# A minibinder for 8-oxo-dGTP diphosphatase, mutant by mutant

The surface covered by this 79-residue minibinder takes in a helix near the target's N-terminus, the loop that follows it, the edge of a β-sheet and a nearby acidic loop. The target is an 8-oxo-dGTP diphosphatase from Gammaproteobacteria.

Target sequence: MADRPDRTTRPPPRFTRLLRMIVQRPPAHVLAGAIFDEQGRVLIAQRPPGKHLAGGWEFPGGKLEPGEERIEALQRELDEELGITVHSAEPLICYEHHYPDRRVVLDLWLVTKYTGTPQSLEGQPLQWVAVNDLEKAGLLDADKPMIPALQRVEGWALGCKM

Starting binder: MTPEEEMKTFSKEELKAFFRFLIRQGFTMIPVQRLNKDGSLSKPFVMLLSSKTGIVVDIPRKFVKIAMEVYREVMKELQ

This is the structural model for those sequences.
């Protein structure tokens, strides 16, 4: 009886209802990368026709899949969409947005080191935008809170990372 | 009833047991803000996120210190 190696593998019985309430509504958790070129411009991608909010611009990325860590999802998505290899990245800003039928977590990471040249491997338009021009670039409204966060790292992106 | 309302019915020790269970299952603490209707961001709160399943548990502000305490305790045990 007292020899059970992991006393916390089962939930206390009282918590069953709470766990069921939580499990019913998982959010869509989206990892996105802030990718800078040598000129300090950041990469944005246009949403394809036929999708929700088509034509708006967003930072490249995609949904976290079960079994992935956040850095793994970011690496996979950026390889698939852009053909780049992400060697290091760090969280920059994370916030949730509630749509009428779902909850979305927007999780932007600063890509601090990558190799390869971003290319549109899925056919989406890409553009490099100076941080000061992001307000005019047609970003989705839900992505606009990312702009102040990008302003904070602009010095690093312009070569202050010494 | 919401998960937050249910948590409020629990003692401190029951909440610690609940958070301990989640953290030992691989949930990690993530600081998160909420995008308000006016375009502003809320003050940060904390989510426990399972990378295994994508499930999140929002930690009400009044319980954040308890959850942080439990997180530190479990991380020491796993070293």
């Amino acid at each position: 009886m007292a020899d059970r190696p992991d006393r916390t593998t089962r939930p206390p019985p009282r918590f069953t209802r709470l766990l069921r309430m939580i499990v019913q509504r998982p959010p869509a958790h989206v990892l996105a990368g802030a990718i800078f070129d040598e000129q300090g411009r950041v990469l944005i991608a246009q949403r394809p026709p036929g999708k929700h909010l088509a034509g708006g611009w967003e930072f490249p990325g995609g949904k976290l899949e079960p079994g992935e860590e956040r850095i793994e999802a970011l690496q996979r998505e950026l390889d698939e969409e852009l053909g780049i290899t992400v060697h290091s990245a760090e969280p920059l800003i994370c916030y949730e947005h509630h749509y009428p039928d779902r909850r979305v977590v927007l999780d932007l990471w600063l890509v601090t080191k990558y190799t390869g040249t971003p290319q549109s491997l899925e056919g989406q338009p890409l553009q490099w935008v100076a941080v000061n021009d992001l307000e005019k670039a047609g970003l989705l409204d839900a992505d606009k809170p990312m702009i102040p966060a990008l302003q904070r790292v602009e010095g690093w992106a312009l070569g202050c990372k010494m | 009833m919401t998960p937050e309302e249910e948590m409020k019915t629990f003692s401190k020790e029951e909440l610690k047991a609940f958070f301990r269970f989640l953290i030992r299952q691989g949930f990690t603490m993530i600081p998160v803000q909420r995008l308000n209707k006016d375009g502003s961001l809320s003050k940060p709160f904390v989510m426990l996120l399972s990378s295994k399943t994508g499930i999140v548990v929002d930690i009400p502000r009044k319980f954040v210190k308890i959850a942080m305490e439990v997180y530190r305790e479990v991380m020491k045990e796993l070293q």

All structures and effects on binding described here come from computation, not measurement. Each mutant is built from, and compared with, the working design, meaning the best so far. Mutations are always in the binder and are carried forward only where stated.

## 1. Q33R

What does Q33R do in the binder's first strand?

Prediction: Computed binding is essentially unchanged. Glutamine and arginine both hydrogen-bond to target C94 and E96 backbone to backbone, which probably explains why the side chain matters little.

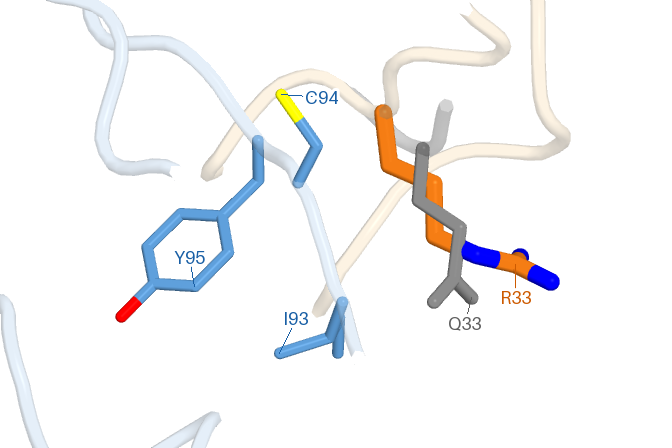
Q33R beside target I93, C94 and Y95, with the old side chain gray, the new one orange and target residues blue. Here and below, any dashes link polar atoms that lie close in one sampled model; the text counts only contacts that most of the models share.

## 2. A17G

How does A17G, in the second helix, fare?

Prediction: The mutant is about level by the score. Alanine's methyl group rests on target F15, which glycine only grazes, and binder E6 loses its salt bridge to target R17. Neither loss appears costly.

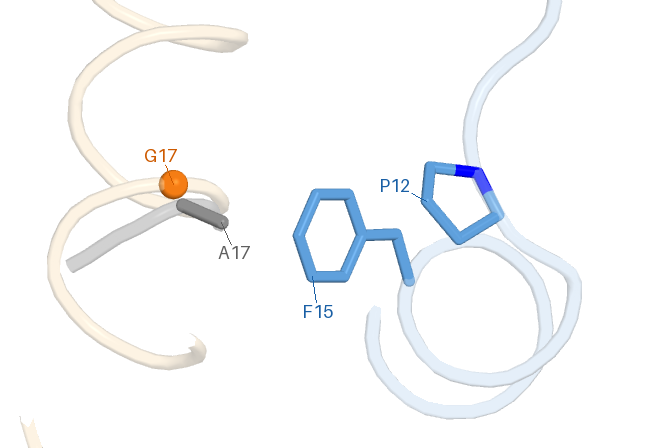
A17G near target P12 and F15.

## 3. E6F and G54M

What comes of pairing E6F in the first helix with G54M in the third strand?

Prediction: The pair is computed to be neutral. Phenylalanine gives up the salt bridge to target R17 and lies against R14, R17, L18 and M21. Methionine reaches target L64 and P66, whereas glycine only brushed P26 and P27. Gains and losses may cancel.

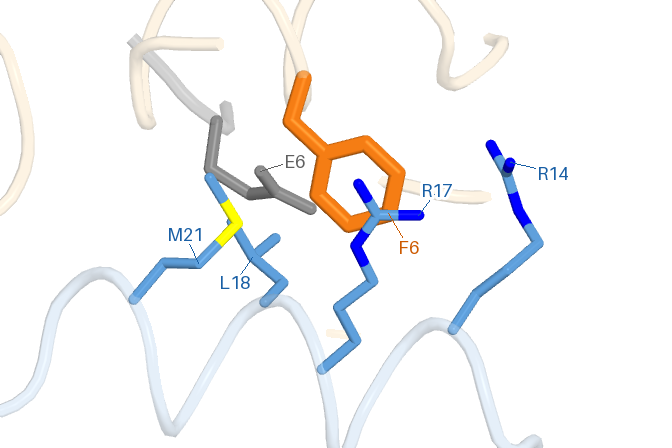
E6F with target R14, R17, L18 and M21.

## 4. L35K

How does the first strand respond to L35K?

Prediction: This mutant is a poorer predicted binder. Leucine sits among target Y95, H97, A142 and P145. Lysine loses A142 but keeps the rest, along with the backbone bond to target E96, and adds a salt bridge to D141. That bridge probably cannot repay the cost of putting a charge in largely nonpolar surroundings.

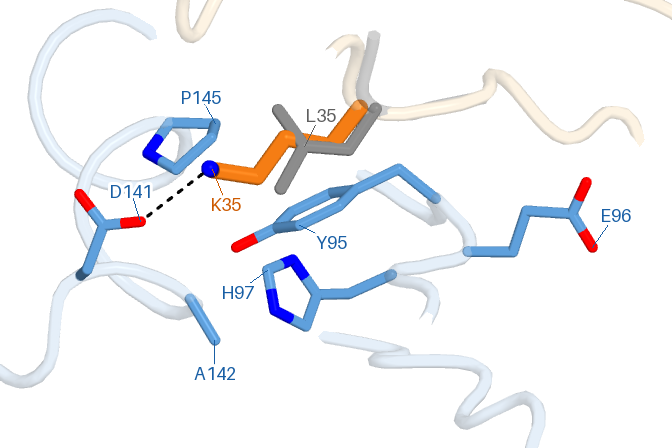
L35K among target Y95, E96, H97, D141, A142 and P145.

## 5. T2S and F18P

What happens with T2S near the N-terminus and F18P in the second helix?

Prediction: The result is expected to be a far weaker binder. Serine loses a marginal contact with target M21. Proline keeps phenylalanine's partners, target F15 and L18, and adds L19 and I22, but binder P3 comes away from target M21 and I22. Proline may distort the helix, although neither mutation is tested alone.

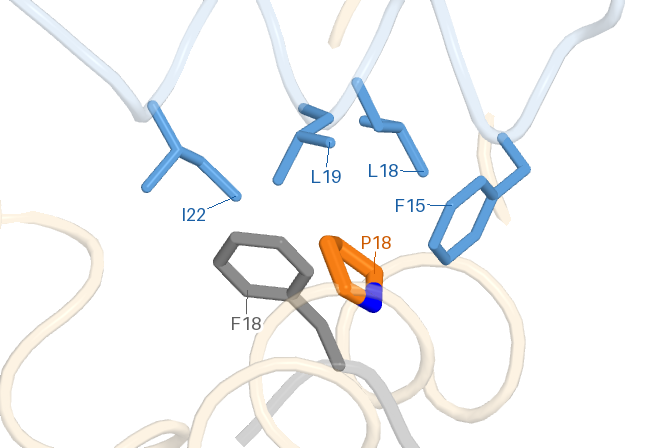
F18P against target F15, L18, L19 and I22.

## 6. V56M

Does V56M, in the third strand, make a difference?

Prediction: Expected binding stays much the same. Valine touches target P27, and the longer methionine also reaches H29 and V105, without evident benefit.

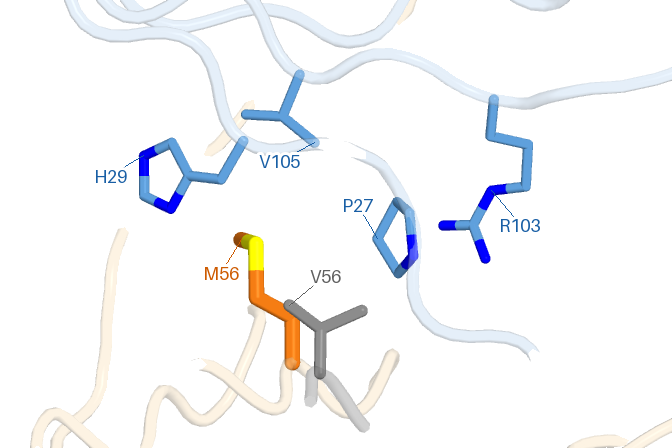
V56M with target P27, H29, R103 and V105.

## 7. R24Q and M47K

What is the effect of R24Q in the second helix plus M47K in the second strand?

Prediction: The score hardly moves. Glutamine drops arginine's salt bridge to target D6. Lysine retains methionine's contact with target V105 and pairs with E96, but also approaches the positive R103, so repulsion may offset attraction.

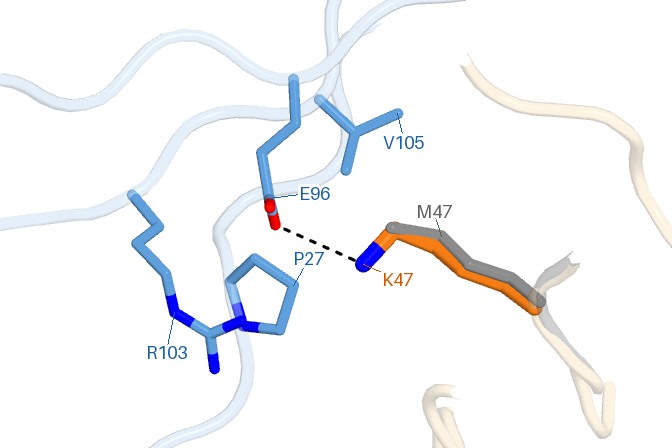
M47K near target P27, E96, R103 and V105.

## 8. L41Q

How does L41Q, in the loop after the first strand, compare?

Prediction: The mutation is computed to be unfavorable. Leucine lies on target Y95 and P145, while glutamine finds no lasting partner. Binder L35 also loses its contact with target H97 and its backbone bond to E96, suggesting that L41 helps seat the neighboring strand.

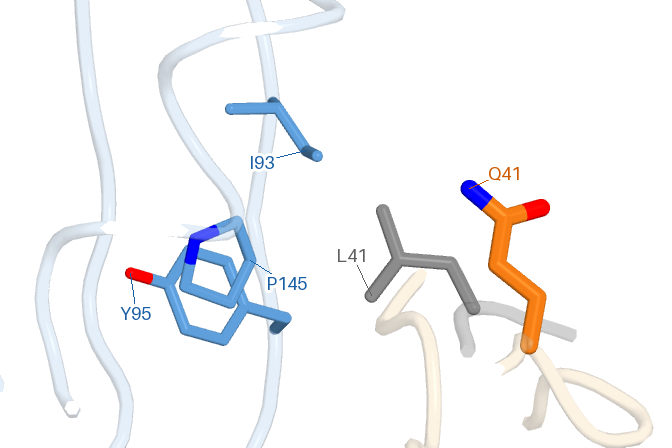
L41Q beside target I93, Y95 and P145.

## 9. L41W

What about L41W at the same position?

Prediction: This mutant is inferior by the score. Tryptophan keeps target Y95 and P145 and adds I93, but binder L35 loses hold of target Y95, H97 and A142. The large ring may displace its neighbor, so size seems to count as well as nonpolar character.

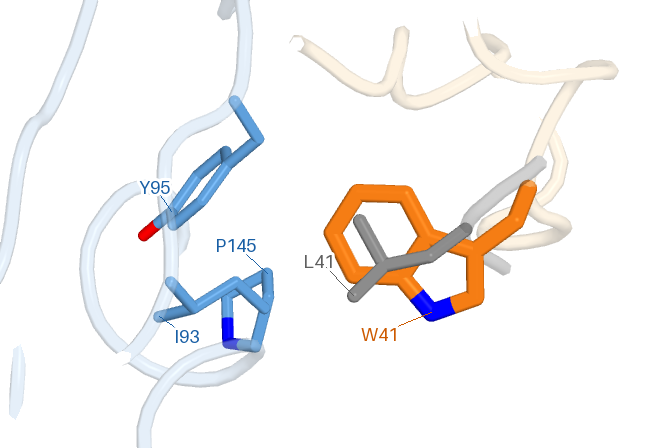
L41W beside target I93, Y95 and P145.

## 10. S51K and I55E

What follows from S51K, in the loop after the second strand, together with I55E in the third?

Prediction: The mutant is a better predicted binder and becomes the working design. Lysine preserves the backbone bond to target G67 and replaces serine's hydrogen bond to E69 with a salt bridge, a natural match for this acidic loop. Glutamate keeps isoleucine's contact with target V23 and adds P26. Binder V56 gains a backbone bond to target Q24, while the first helix sheds some contacts. Neither mutation can be credited separately.

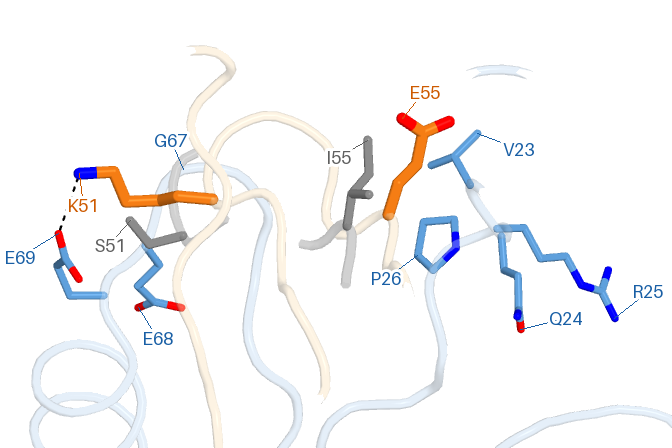
S51K and I55E with target V23 to P26 and G67 to E69.

## 11. Q33R

How does Q33R behave alongside K51 and E55?

Prediction: It is again neutral by the score. The backbone bonds to target C94 and E96 persist, and binder K51 no longer rests against target G67, at no apparent cost.

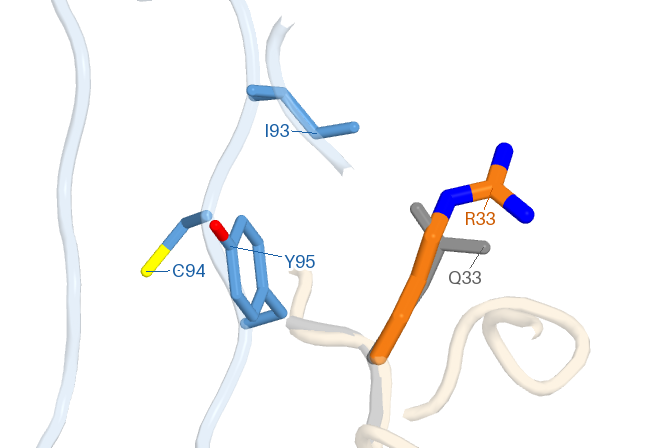
Q33R next to target I93, C94 and Y95.

## 12. D58V

What does D58V do in the third strand?

Prediction: This mutant is expected to be a stronger binder, so V58 joins K51 and E55 in the working design. Aspartate hydrogen-bonds to target Q24 and forms a salt bridge with R103, but sits close to the negative E96. Valine merely skims target I22 and Q24. Removing the repulsion with a compact side chain may outweigh the lost bonds. New contacts from binder M1 to target M21, and from binder E6 to target R17 and L18, could also contribute.

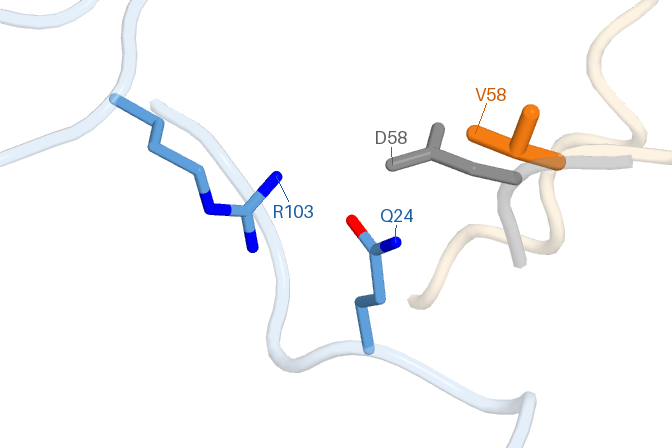
D58V near target Q24 and R103.

## 13. V56I

Does V56I, in the same strand, alter the picture?

Prediction: Modelled binding is comparable. Isoleucine reproduces valine's backbone bond to target Q24 and its packing against Q24 and P27, so the extra carbon seems to add little.

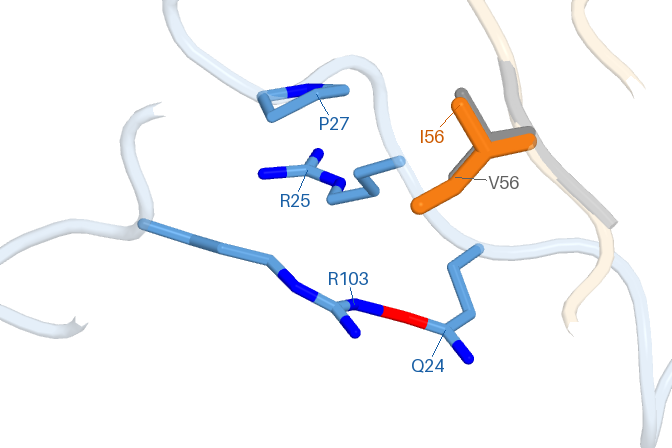
V56I with target Q24, R25, P27 and R103.

## 14. L22E

How does the second helix take L22E?

Prediction: The mutation is computed to be strongly unfavorable. Leucine only brushes target L19, whereas glutamate presses against it, and binder M1 and P3 lose target M21. A carboxylate beside this nonpolar helix face probably gives up water without gaining a partner.

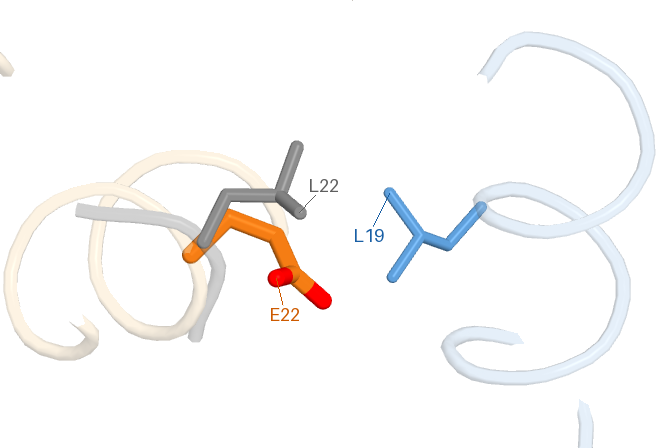
L22E beside target L19.

## 15. L41E

What happens when L41E puts an acid in the loop after the first strand?

Prediction: The mutant is a much poorer predicted binder. Glutamate leaves target Y95 and P145 for a salt bridge with R152. As with L41Q, binder L35 loses target H97 and the backbone bond to E96. Leucine's fit appears to be worth more than the new charge pair.

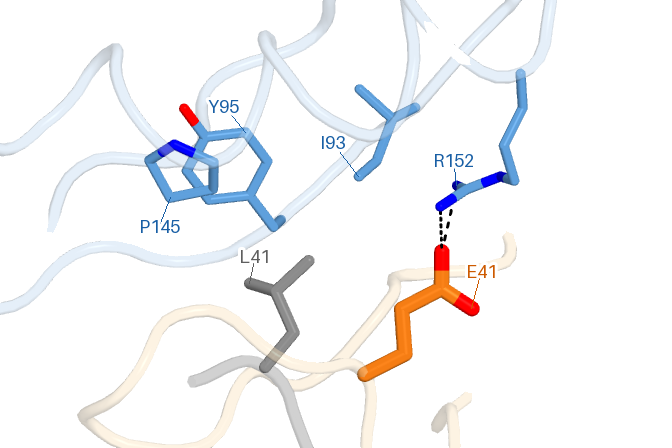
L41E with target I93, Y95, P145 and R152.

## 16. V57L and V58W

How do V57L and V58W fare together in the third strand?

Prediction: The pair is far inferior by the score. Leucine adds target L19 to valine's contacts with I22 and V23. Tryptophan, replacing a scarcely engaged valine, hydrogen-bonds to target Q24 and lies against E96 and R103. Meanwhile, binder M1 and E6 lose target M21. The added bulk may shift the binder, but the blame cannot be assigned to either mutation.

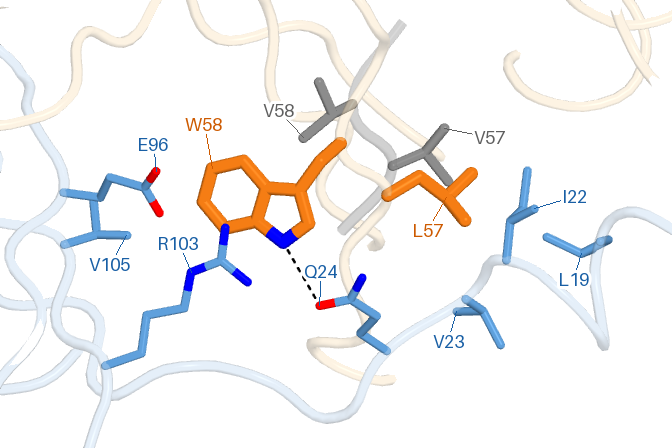
V57L and V58W among target L19, I22, V23, Q24, E96, R103 and V105.

## 17. L49D

What is the effect of L49D in the second strand?

Prediction: A much weaker binder is expected. Both residues make only glancing contact with target H29 and L64, so direct contacts do not explain the result. Aspartate is poorly suited to strands and might unsettle the sheet, consistent with binder R34 losing its packing against target E96, and binder E55 against target P26.

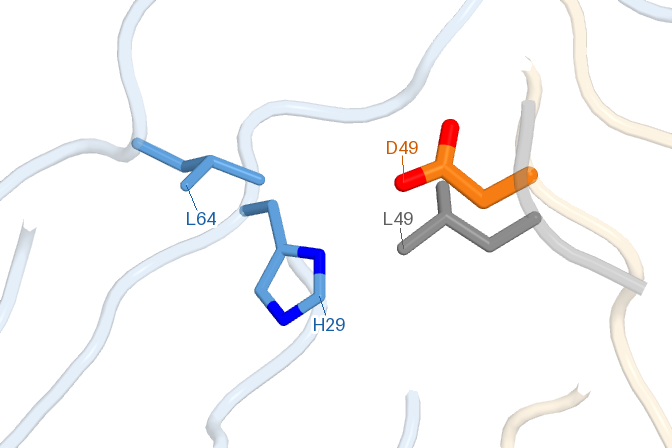
L49D near target H29 and L64.

## The final design

The best design overall carries S51K, I55E and D58V. It is a far better predicted binder than the starting one, and its interface is modelled with confidence.

Final sequence: MTPEEEMKTFSKEELKAFFRFLIRQGFTMIPVQRLNKDGSLSKPFVMLLSKKTGEVVVIPRKFVKIAMEVYREVMKELQ

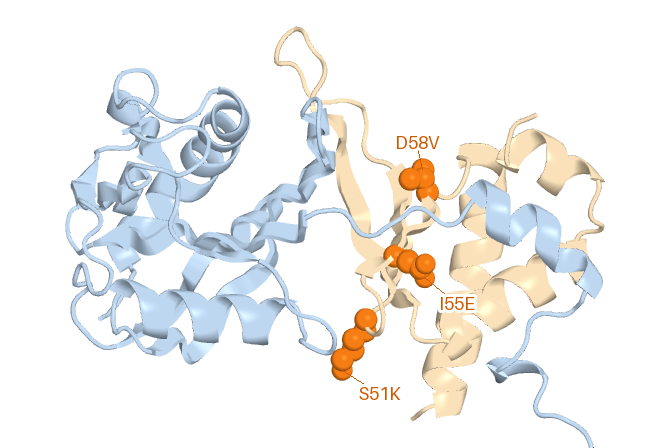
The final complex, with the target pale blue, the binder pale orange and the side chains changed by S51K, I55E and D58V as orange spheres.

## What this target wants from a binder

The predictions favor a binder strand that pairs with the backbone of target C94 and E96, with leucines at binder positions 35 and 41 covering target Y95 and P145. On the target helix, binder F10 and F18 supply aromatic packing against F15 and L18, flanked by salt bridges from binder E6 and E14 to target R17 and R14.

Along the target's loops, the favored combination is K51, facing target E69, with E55 and a compact, uncharged residue at binder position 58. Binder position 33 accepts glutamine or arginine, and position 56 accepts valine, isoleucine or methionine.

The predictions disfavor charges in place of binder L22, L35, L41 or L49, and glutamine or tryptophan at 41. They also disfavor the paired mutations that put proline in the second helix or enlarge positions 57 and 58. A new salt bridge or extra packing is not enough by itself to improve predicted binding, particularly when neighboring contacts are lost.